Point mutations in a nanobody directed against a RelE/StbE family toxin

Target, a bacterial type II toxin-antitoxin system mRNA interferase toxin of the RelE/StbE family: MTYKLIFTEQYEKRLRKFIKKHPEVLSQYEKTIKLLEVNPHHPSLRLHKLSGKLSDLHSVSINISYRITLELIFTKKEIIPVEIGSHDEVY

Starting nanobody (VHH): QVQLVESGGGMVQPGGSLRLSCAASGFTFSDYWMHWVRRAPGKGPEWVSTISYNGRLKSYADSVEGRFTISRDNAKNTLYLQMNSLKPEDTALYYCAKNNWNPDEPATLYWGQGTQVTVSS

Predicted structure:
């Protein structure tokens, strides 16, 4: 049972900028995206629900420096990435 | 076994064009993001461009944006790089690459043998 990632136009714009700035992270990013599809609860992702004004979103780690915020639609098995970057850039 | 074979390199004058191809086999090509990386003489690897598995997302290094176009044909298991307005600083060995993904191990890149591009007057 796998999740489908749905890339929005806004997220793709943010992702293009992130990749250009941090091409060294690409392999880790691809692994993160693949793990999200296969098992979003994989321990290395550190999936957790955000609090406060972002309480409808979740976060997963790409590595110690970078993460992805996303909407997890459990009933449809869909994941919609919203933002990518360092801690200060996504929260 | 995974195999990536680059072709289409050669010698061109500044301002010229080349189209690189990468024939892929030994894996499900349409499941993977694909990348172009280049290595100039005396330098380490430099990321050039990336394309997502379905071709919707394309990203380029600043040094090539506007001049290079990445594309893929998933029916033919082939990755392309159209290089226009070539400059001497584009001289390099060009590799296509894919992530050698394993869920229980760190991600690594698998690279082909490369194809030489030489831009000089």
């Amino acid at each position: 049972m796998t999740y489908k990632l749905i890339f929005t136009e806004q997220y793709e714009k943010r992702l293009r900028k992130f990749i250009k700035k941090h091409p060294e992270v690409l392999s880790q990013y691809e692994k993160t995206i693949k793990l999200l599809e296969v098992n979003p609860h994989h321990p290395s992702l550190r999936l957790h629900k955000l609090s406060g004004k972002l309480s409808d979103l979740h976060s997963v780690s790409i590595n110690i420096s970078y993460r992805i915020t996303l909407e997890l639609i459990f009933t449809k098995k869909e994941i919609i990435p919203v933002e990518i970057g360092s801690h200060d850039e996504v929260y | 076994q995974v195999q990536l074979v680059e072709s289409g390199g050669g010698m061109v004058q500044p301002g010229g064009s080349l189209r690189l191809s990468c024939a892929a086999s030994g894996f499900t090509f349409s499941d993977y993001w694909m990348h172009w990386v280049r290595r100039a003489p005396g330098k380490g690897p430099e990321w050039v461009s990336t394309i997502s598995y379905n071709g919707r997302l394309k990203s380029y290094a600043d040094s090539v944006e506007g001049r290079f176009t990445i594309s893929r044909d998933n029916a033919k298991n082939t990755l392309y790089l159209q290089m226009n307005s070539l400059k001497p600083e584009d001289t390099a060995l060009y590799y296509c690459a894919k992530n050698n993904w394993n869920p229980d191990e760190p991600a690594t890149l698998y690279w082909g043998q490369g194809t030489q591009v030489t831009v000089s007057s």

The site was largely helical, running from target E12 to V38, with the loop residues F7 and H42 alongside. It mixed hydrophobic side chains (L15, I19, L26, Y29, L35) with charged ones (E12, R16, K20, E30, K31, K34). In the starting complex, the nanobody's CDR2 and framework covered the stretch from E12 to L26, CDR1 lay over the middle of the site, and CDR3 reached from S27 to L35. All structures and outcomes reflect a prediction of the interface, and none was measured in a laboratory. Residues are numbered sequentially along each chain, not by an antibody scheme. Every mutation was in the binder, and each design was compared with the parent sequence, meaning the best one up to that point.

1. A107G lowered predicted affinity and was not kept. Binder A107, in CDR3, had rested against target S27 and K31, whereas glycine only grazed S27. The methyl group probably filled a small space at the interface, and glycine may also have loosened the loop.

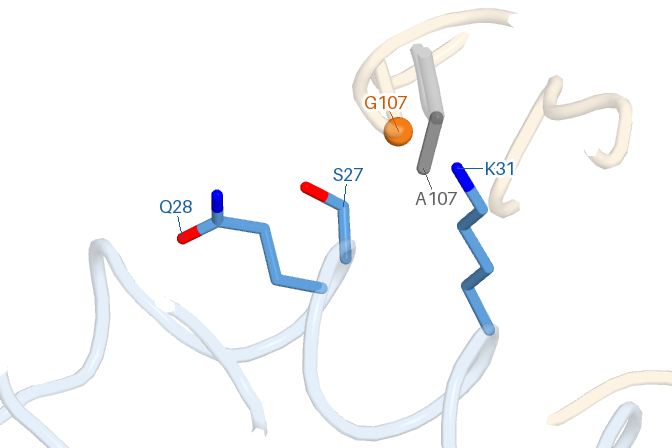
A107G beside target S27, Q28 and K31, with the old side chain in gray, the new one in orange and target residues in blue. Only one of the repeated predictions is pictured each time, with dashes for its possible hydrogen bonds; a bond that most other predictions lack is treated as absent in the text.

2. K58I left predicted binding essentially unchanged, so the parent sequence stayed. Both lysine and isoleucine at this CDR2 position made only glancing contact with target R16, which suggests that neither the charge nor the shape of the side chain mattered much.

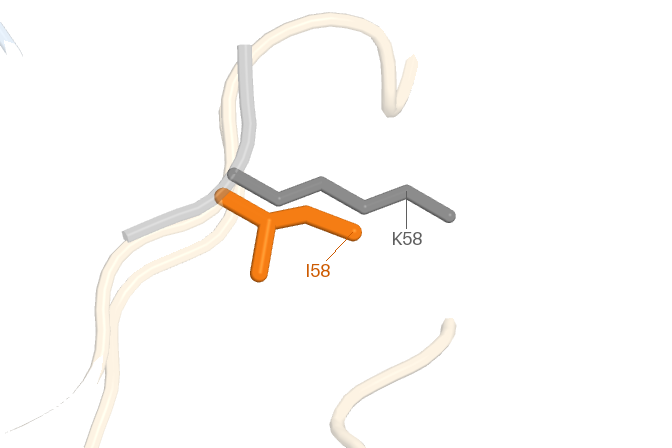
K58I in the binder, with no target residue near enough to be drawn.

3. W101F outperformed the parent sequence in silico and was carried forward. In CDR3, phenylalanine lay against target K31, K34 and L35, just as tryptophan had. Elsewhere, binder W33 gained contact with target I33, and binder L109 with target S27. The hydrocarbon stems of two lysines and a leucine can accommodate either ring, but the smaller one may have let neighboring binder residues settle closer.

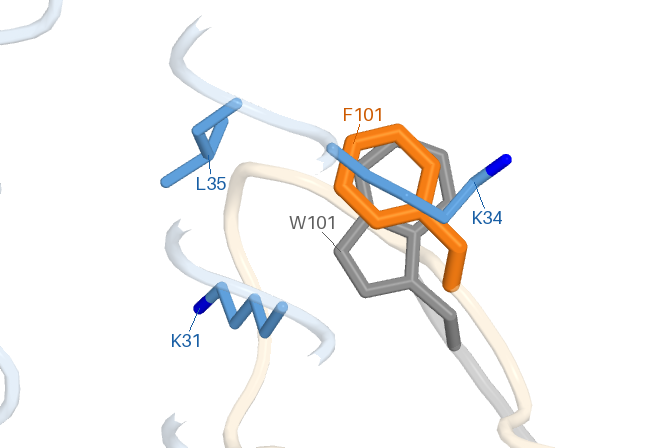
W101F with target K31, K34 and L35.

4. With P106D, predicted affinity fell sharply, and proline was retained. This CDR3 proline had only brushed target K31, and aspartate made no lasting contact. Binder P103 gained contact with target L35, while binder W33 lost target I33. These changes hardly account for so large a drop. Proline restricts the backbone and may have held the loop in a favorable shape.

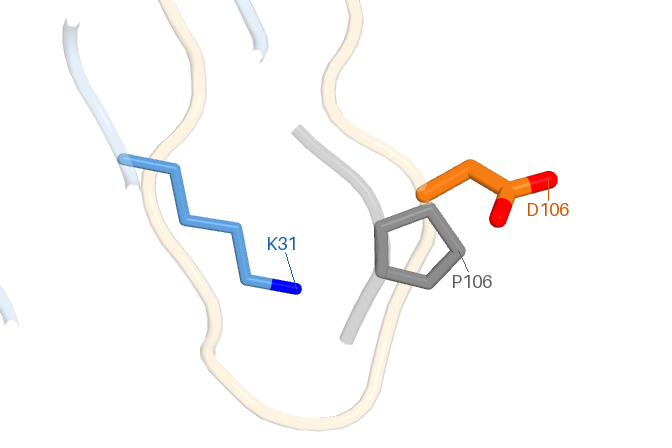
P106D and target K31.

5. F101Q ranked worse and was set aside. Where phenylalanine had packed against target K31, K34 and L35, glutamine only skimmed E30, K31 and K34. Binder W33 lost its backbone hydrogen bond to target E30 and its contact with I33, and binder N99 lost its hydrogen bond to the target S27 backbone. New contacts from binder S59 to the target R16 backbone and from binder P103 to target L35 did not compensate. A flexible polar side chain apparently covered this patch less well than either aromatic ring.

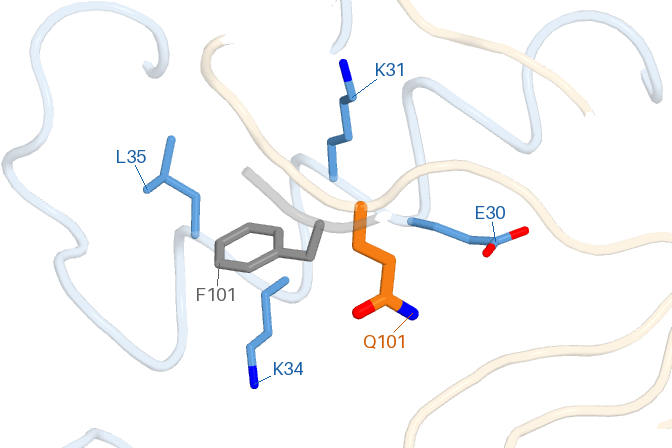
F101Q among target E30, K31, K34 and L35.

6. W33N made predicted binding far weaker and was discarded. The CDR1 tryptophan had contacted target F7, L15, I19, L26, Y29, E30 and I33, and its backbone had hydrogen-bonded to E30. The mutant could not be placed reliably on the target, so its contacts were unknown. Small, polar asparagine presumably could not replace a large ring at the hydrophobic center of the site.

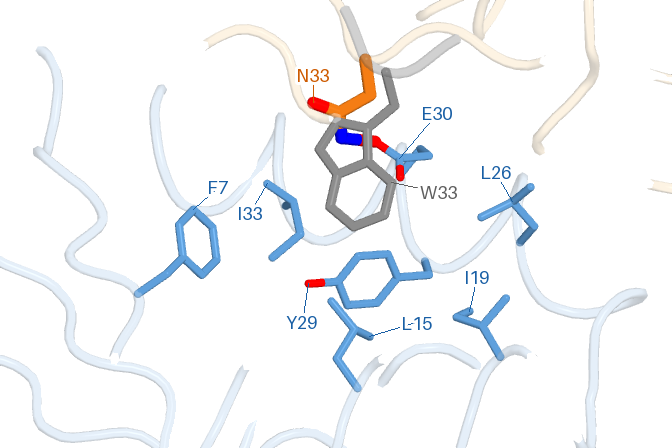
W33N with target F7, L15, I19, L26, Y29, E30 and I33.

7. N99L increased predicted affinity and joined W101F in the parent sequence. The CDR3 asparagine had hydrogen-bonded to the backbone of target S27 and touched E30. Leucine gave up that bond but packed against S27, E30 and K31, and binder P103 gained contact with target L35. Broader nonpolar contact probably outweighed the hydrogen bond, since an amide must shed water before it can bond within an interface.

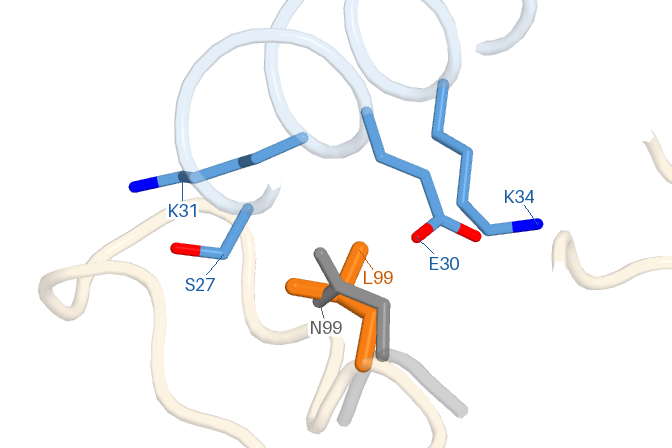
N99L near target S27, E30, K31 and K34.

8. L57I ranked level with the parent sequence and was not adopted. Both isomers at this CDR2 position lay against target E12, L15 and R16, consistent with their similar size and hydrophobicity. Hydrogen bonds from binder H35 to target E30 and from the binder P103 backbone to target H42 disappeared at no evident cost.

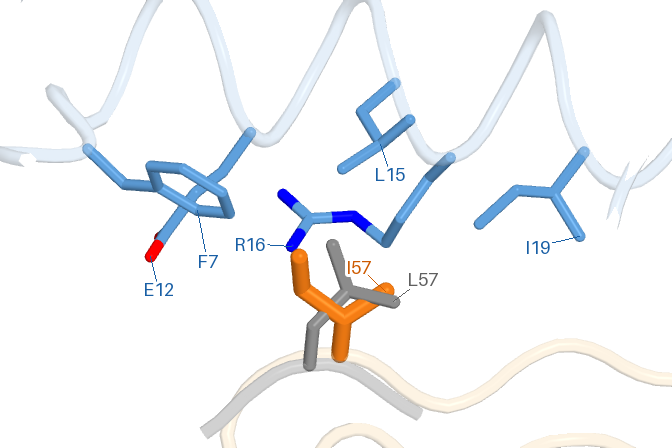
L57I with target F7, E12, L15, R16 and I19.

9. After R56K, predicted affinity held steady, and arginine stayed. Binder R56, in CDR2, had formed a salt bridge with target E12, whereas lysine found no consistent partner. The bond between the binder P103 backbone and target H42 was again lost. The salt bridge seemed to contribute little, as is common when water competes for an ion pair.

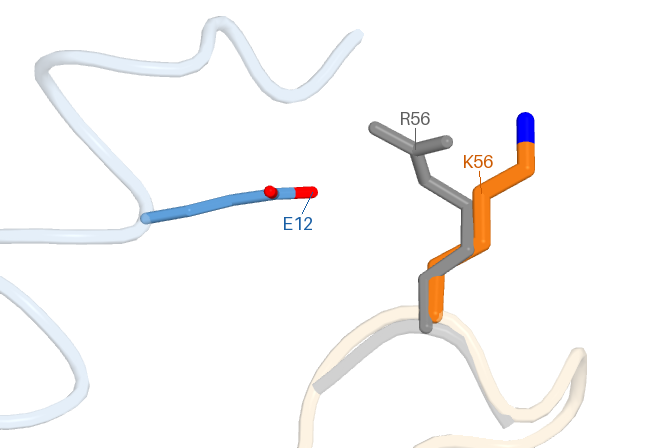
R56K and target E12.

10. D31L made no appreciable difference to predicted binding and was not carried forward. This CDR1 residue hydrogen-bonded to target K34 through its backbone both before and after, which probably explains why the side chain could change from acidic to hydrophobic. Binder P103 lost its backbone bond to target H42 here too.

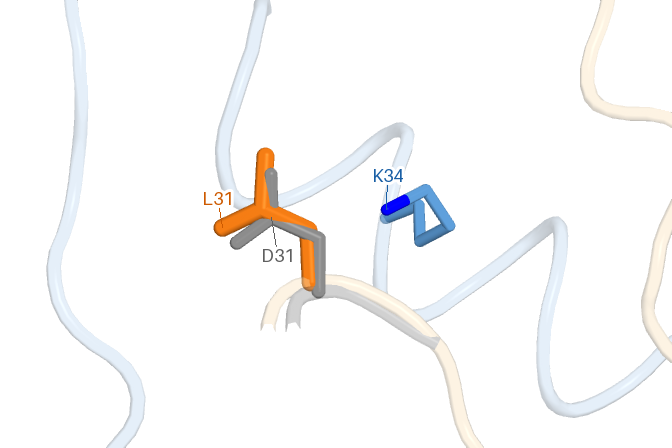
D31L beside target K34.

11. P103I performed on a par with the parent sequence in silico, leaving proline in place. In CDR3, proline had made backbone hydrogen bonds to target K31 and H42 and leaned on L35. Isoleucine kept the K31 bond and packed against both L35 and H42. Binder L99 gained contact with target K34, while binder D104 lost its hydrogen bond to target H42. The added packing may have balanced the lost polar contacts.

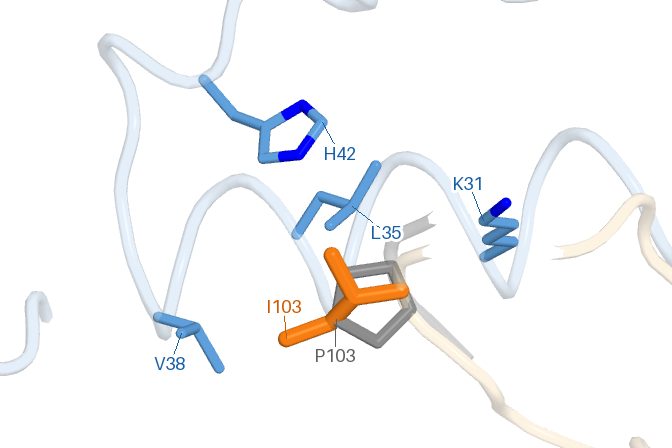
P103I with target K31, L35, V38 and H42.

12. A107Y underperformed by a wide margin in silico and was dropped. Tyrosine touched the same target residues as alanine (S27, Q28 and K31), so the contacts alone did not explain the result. Together with A107G, it suggested a tight space in which a methyl group fits but a phenol ring causes strain.

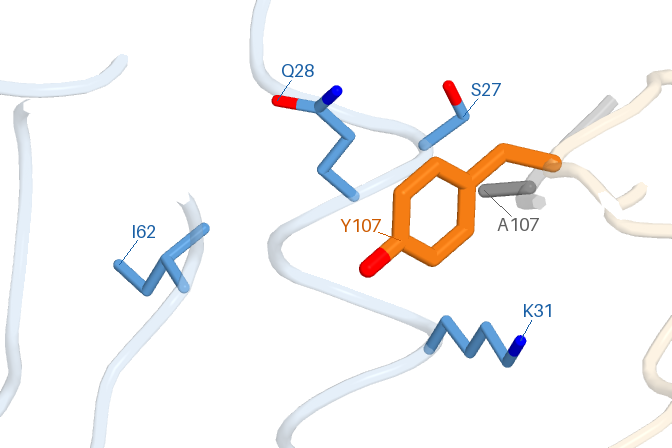
A107Y near target S27, Q28, K31 and I62.

13. R56G ranked about the same, and the parent sequence was unchanged. The salt bridge to target E12 gave way to a marginal contact, and binder W33 gained contact with target F7. As with R56K, the arginine side chain appeared dispensable.

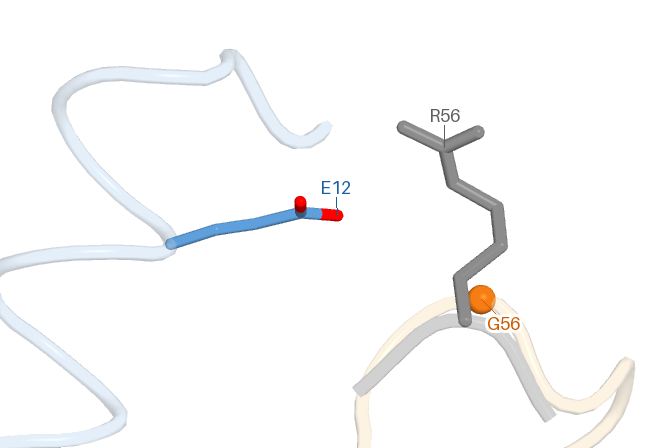
R56G and target E12.

14. P103D caused a large decrease in predicted affinity and was not kept. Aspartate preserved the backbone bond to target K31 but lost the bond to H42 and the packing against L35. Binder D104 also lost its bond to target H42. Because P103I had shed both H42 bonds without penalty, the likelier cause was replacing a nonpolar group with a charged one next to target L35.

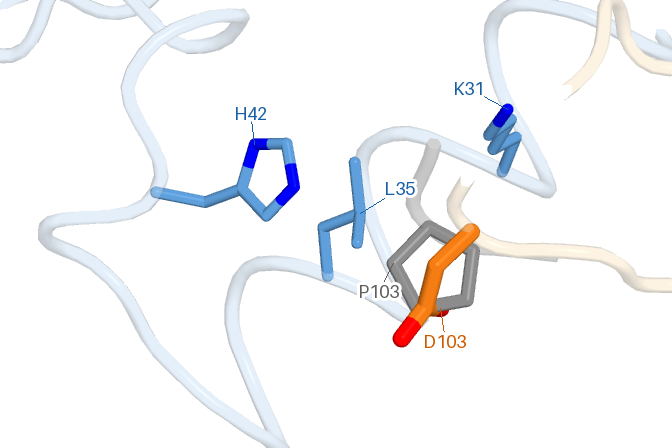
P103D with target K31, L35 and H42.

15. Predicted affinity rose with L57F, which entered the parent sequence. Phenylalanine kept leucine's contacts with target E12, L15 and R16 and also reached I19. Binder W33 exchanged target I19 for F7, and the binder K58 backbone gained a hydrogen bond to target R16. Given that isoleucine had been neutral, the larger ring probably helped by covering more of the helix's hydrophobic face.

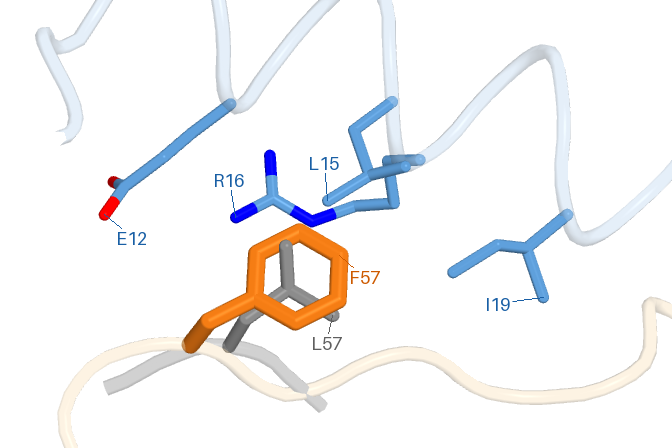
L57F beside target E12, L15, R16 and I19.

16. T50Y ranked far worse, so threonine remained. This CDR2 threonine had touched target L26. Tyrosine touched I19 as well, and binder W33 gained contact with target I33, so lost contacts did not explain the drop. The ring may have crowded binder H35 and W47, which also lay against target L26.

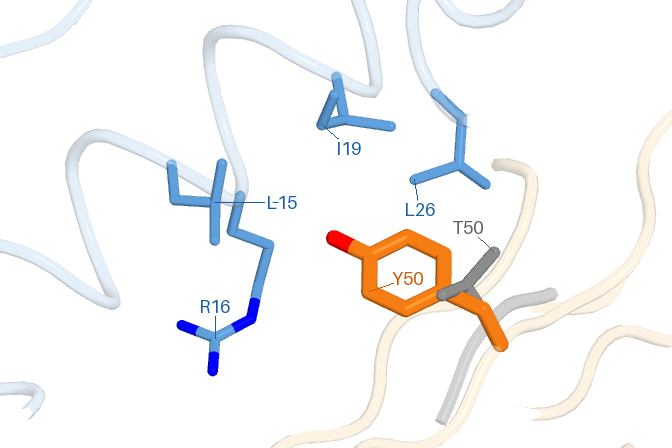
T50Y with target L15, R16, I19 and L26.

The best design overall was L57F+N99L+W101F. It ranked far better than the starting nanobody, and its interface was predicted with confidence.

Final sequence: QVQLVESGGGMVQPGGSLRLSCAASGFTFSDYWMHWVRRAPGKGPEWVSTISYNGRFKSYADSVEGRFTISRDNAKNTLYLQMNSLKPEDTALYYCAKLNFNPDEPATLYWGQGTQVTVSS

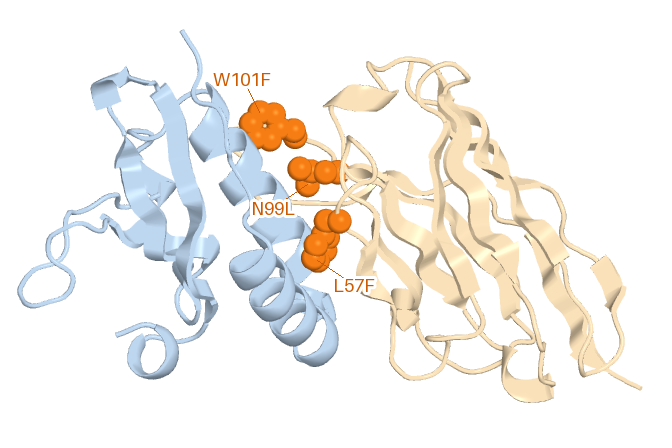
The whole final complex, with the target in pale blue, the binder in pale orange and the side chains changed by L57F+N99L+W101F as orange spheres.

Against this target, the predictions favored well-fitted hydrophobic side chains along the helical surface, including over the stems of charged residues. Binder W33 appeared to be the central anchor, finally contacting target F7, Y29 and E30. Around it, the preferred binder residues were phenylalanine at 57 (against target E12, L15, R16 and I19), leucine at 99 (against S27, E30 and K31) and phenylalanine at 101 (against K31, K34 and L35). CDR3 also fared best with proline or isoleucine at 103, proline at 106 and alanine at 107. Binder H35 and W47, and the salt bridges from binder D62 and E65 to target K20, belonged to the modelled interface but were never varied.

The predictions disfavored tyrosine's bulk at binder positions 50 and 107, glycine at 107, polar amides in place of the rings at 33 and 101, and aspartate at 103 or 106, even with target K31 nearby. They were indifferent to the mutations tried at 31, 56 and 58. Overall, they favored extending nonpolar contact where there seemed to be room, while keeping the small side chains of binder T50 and A107.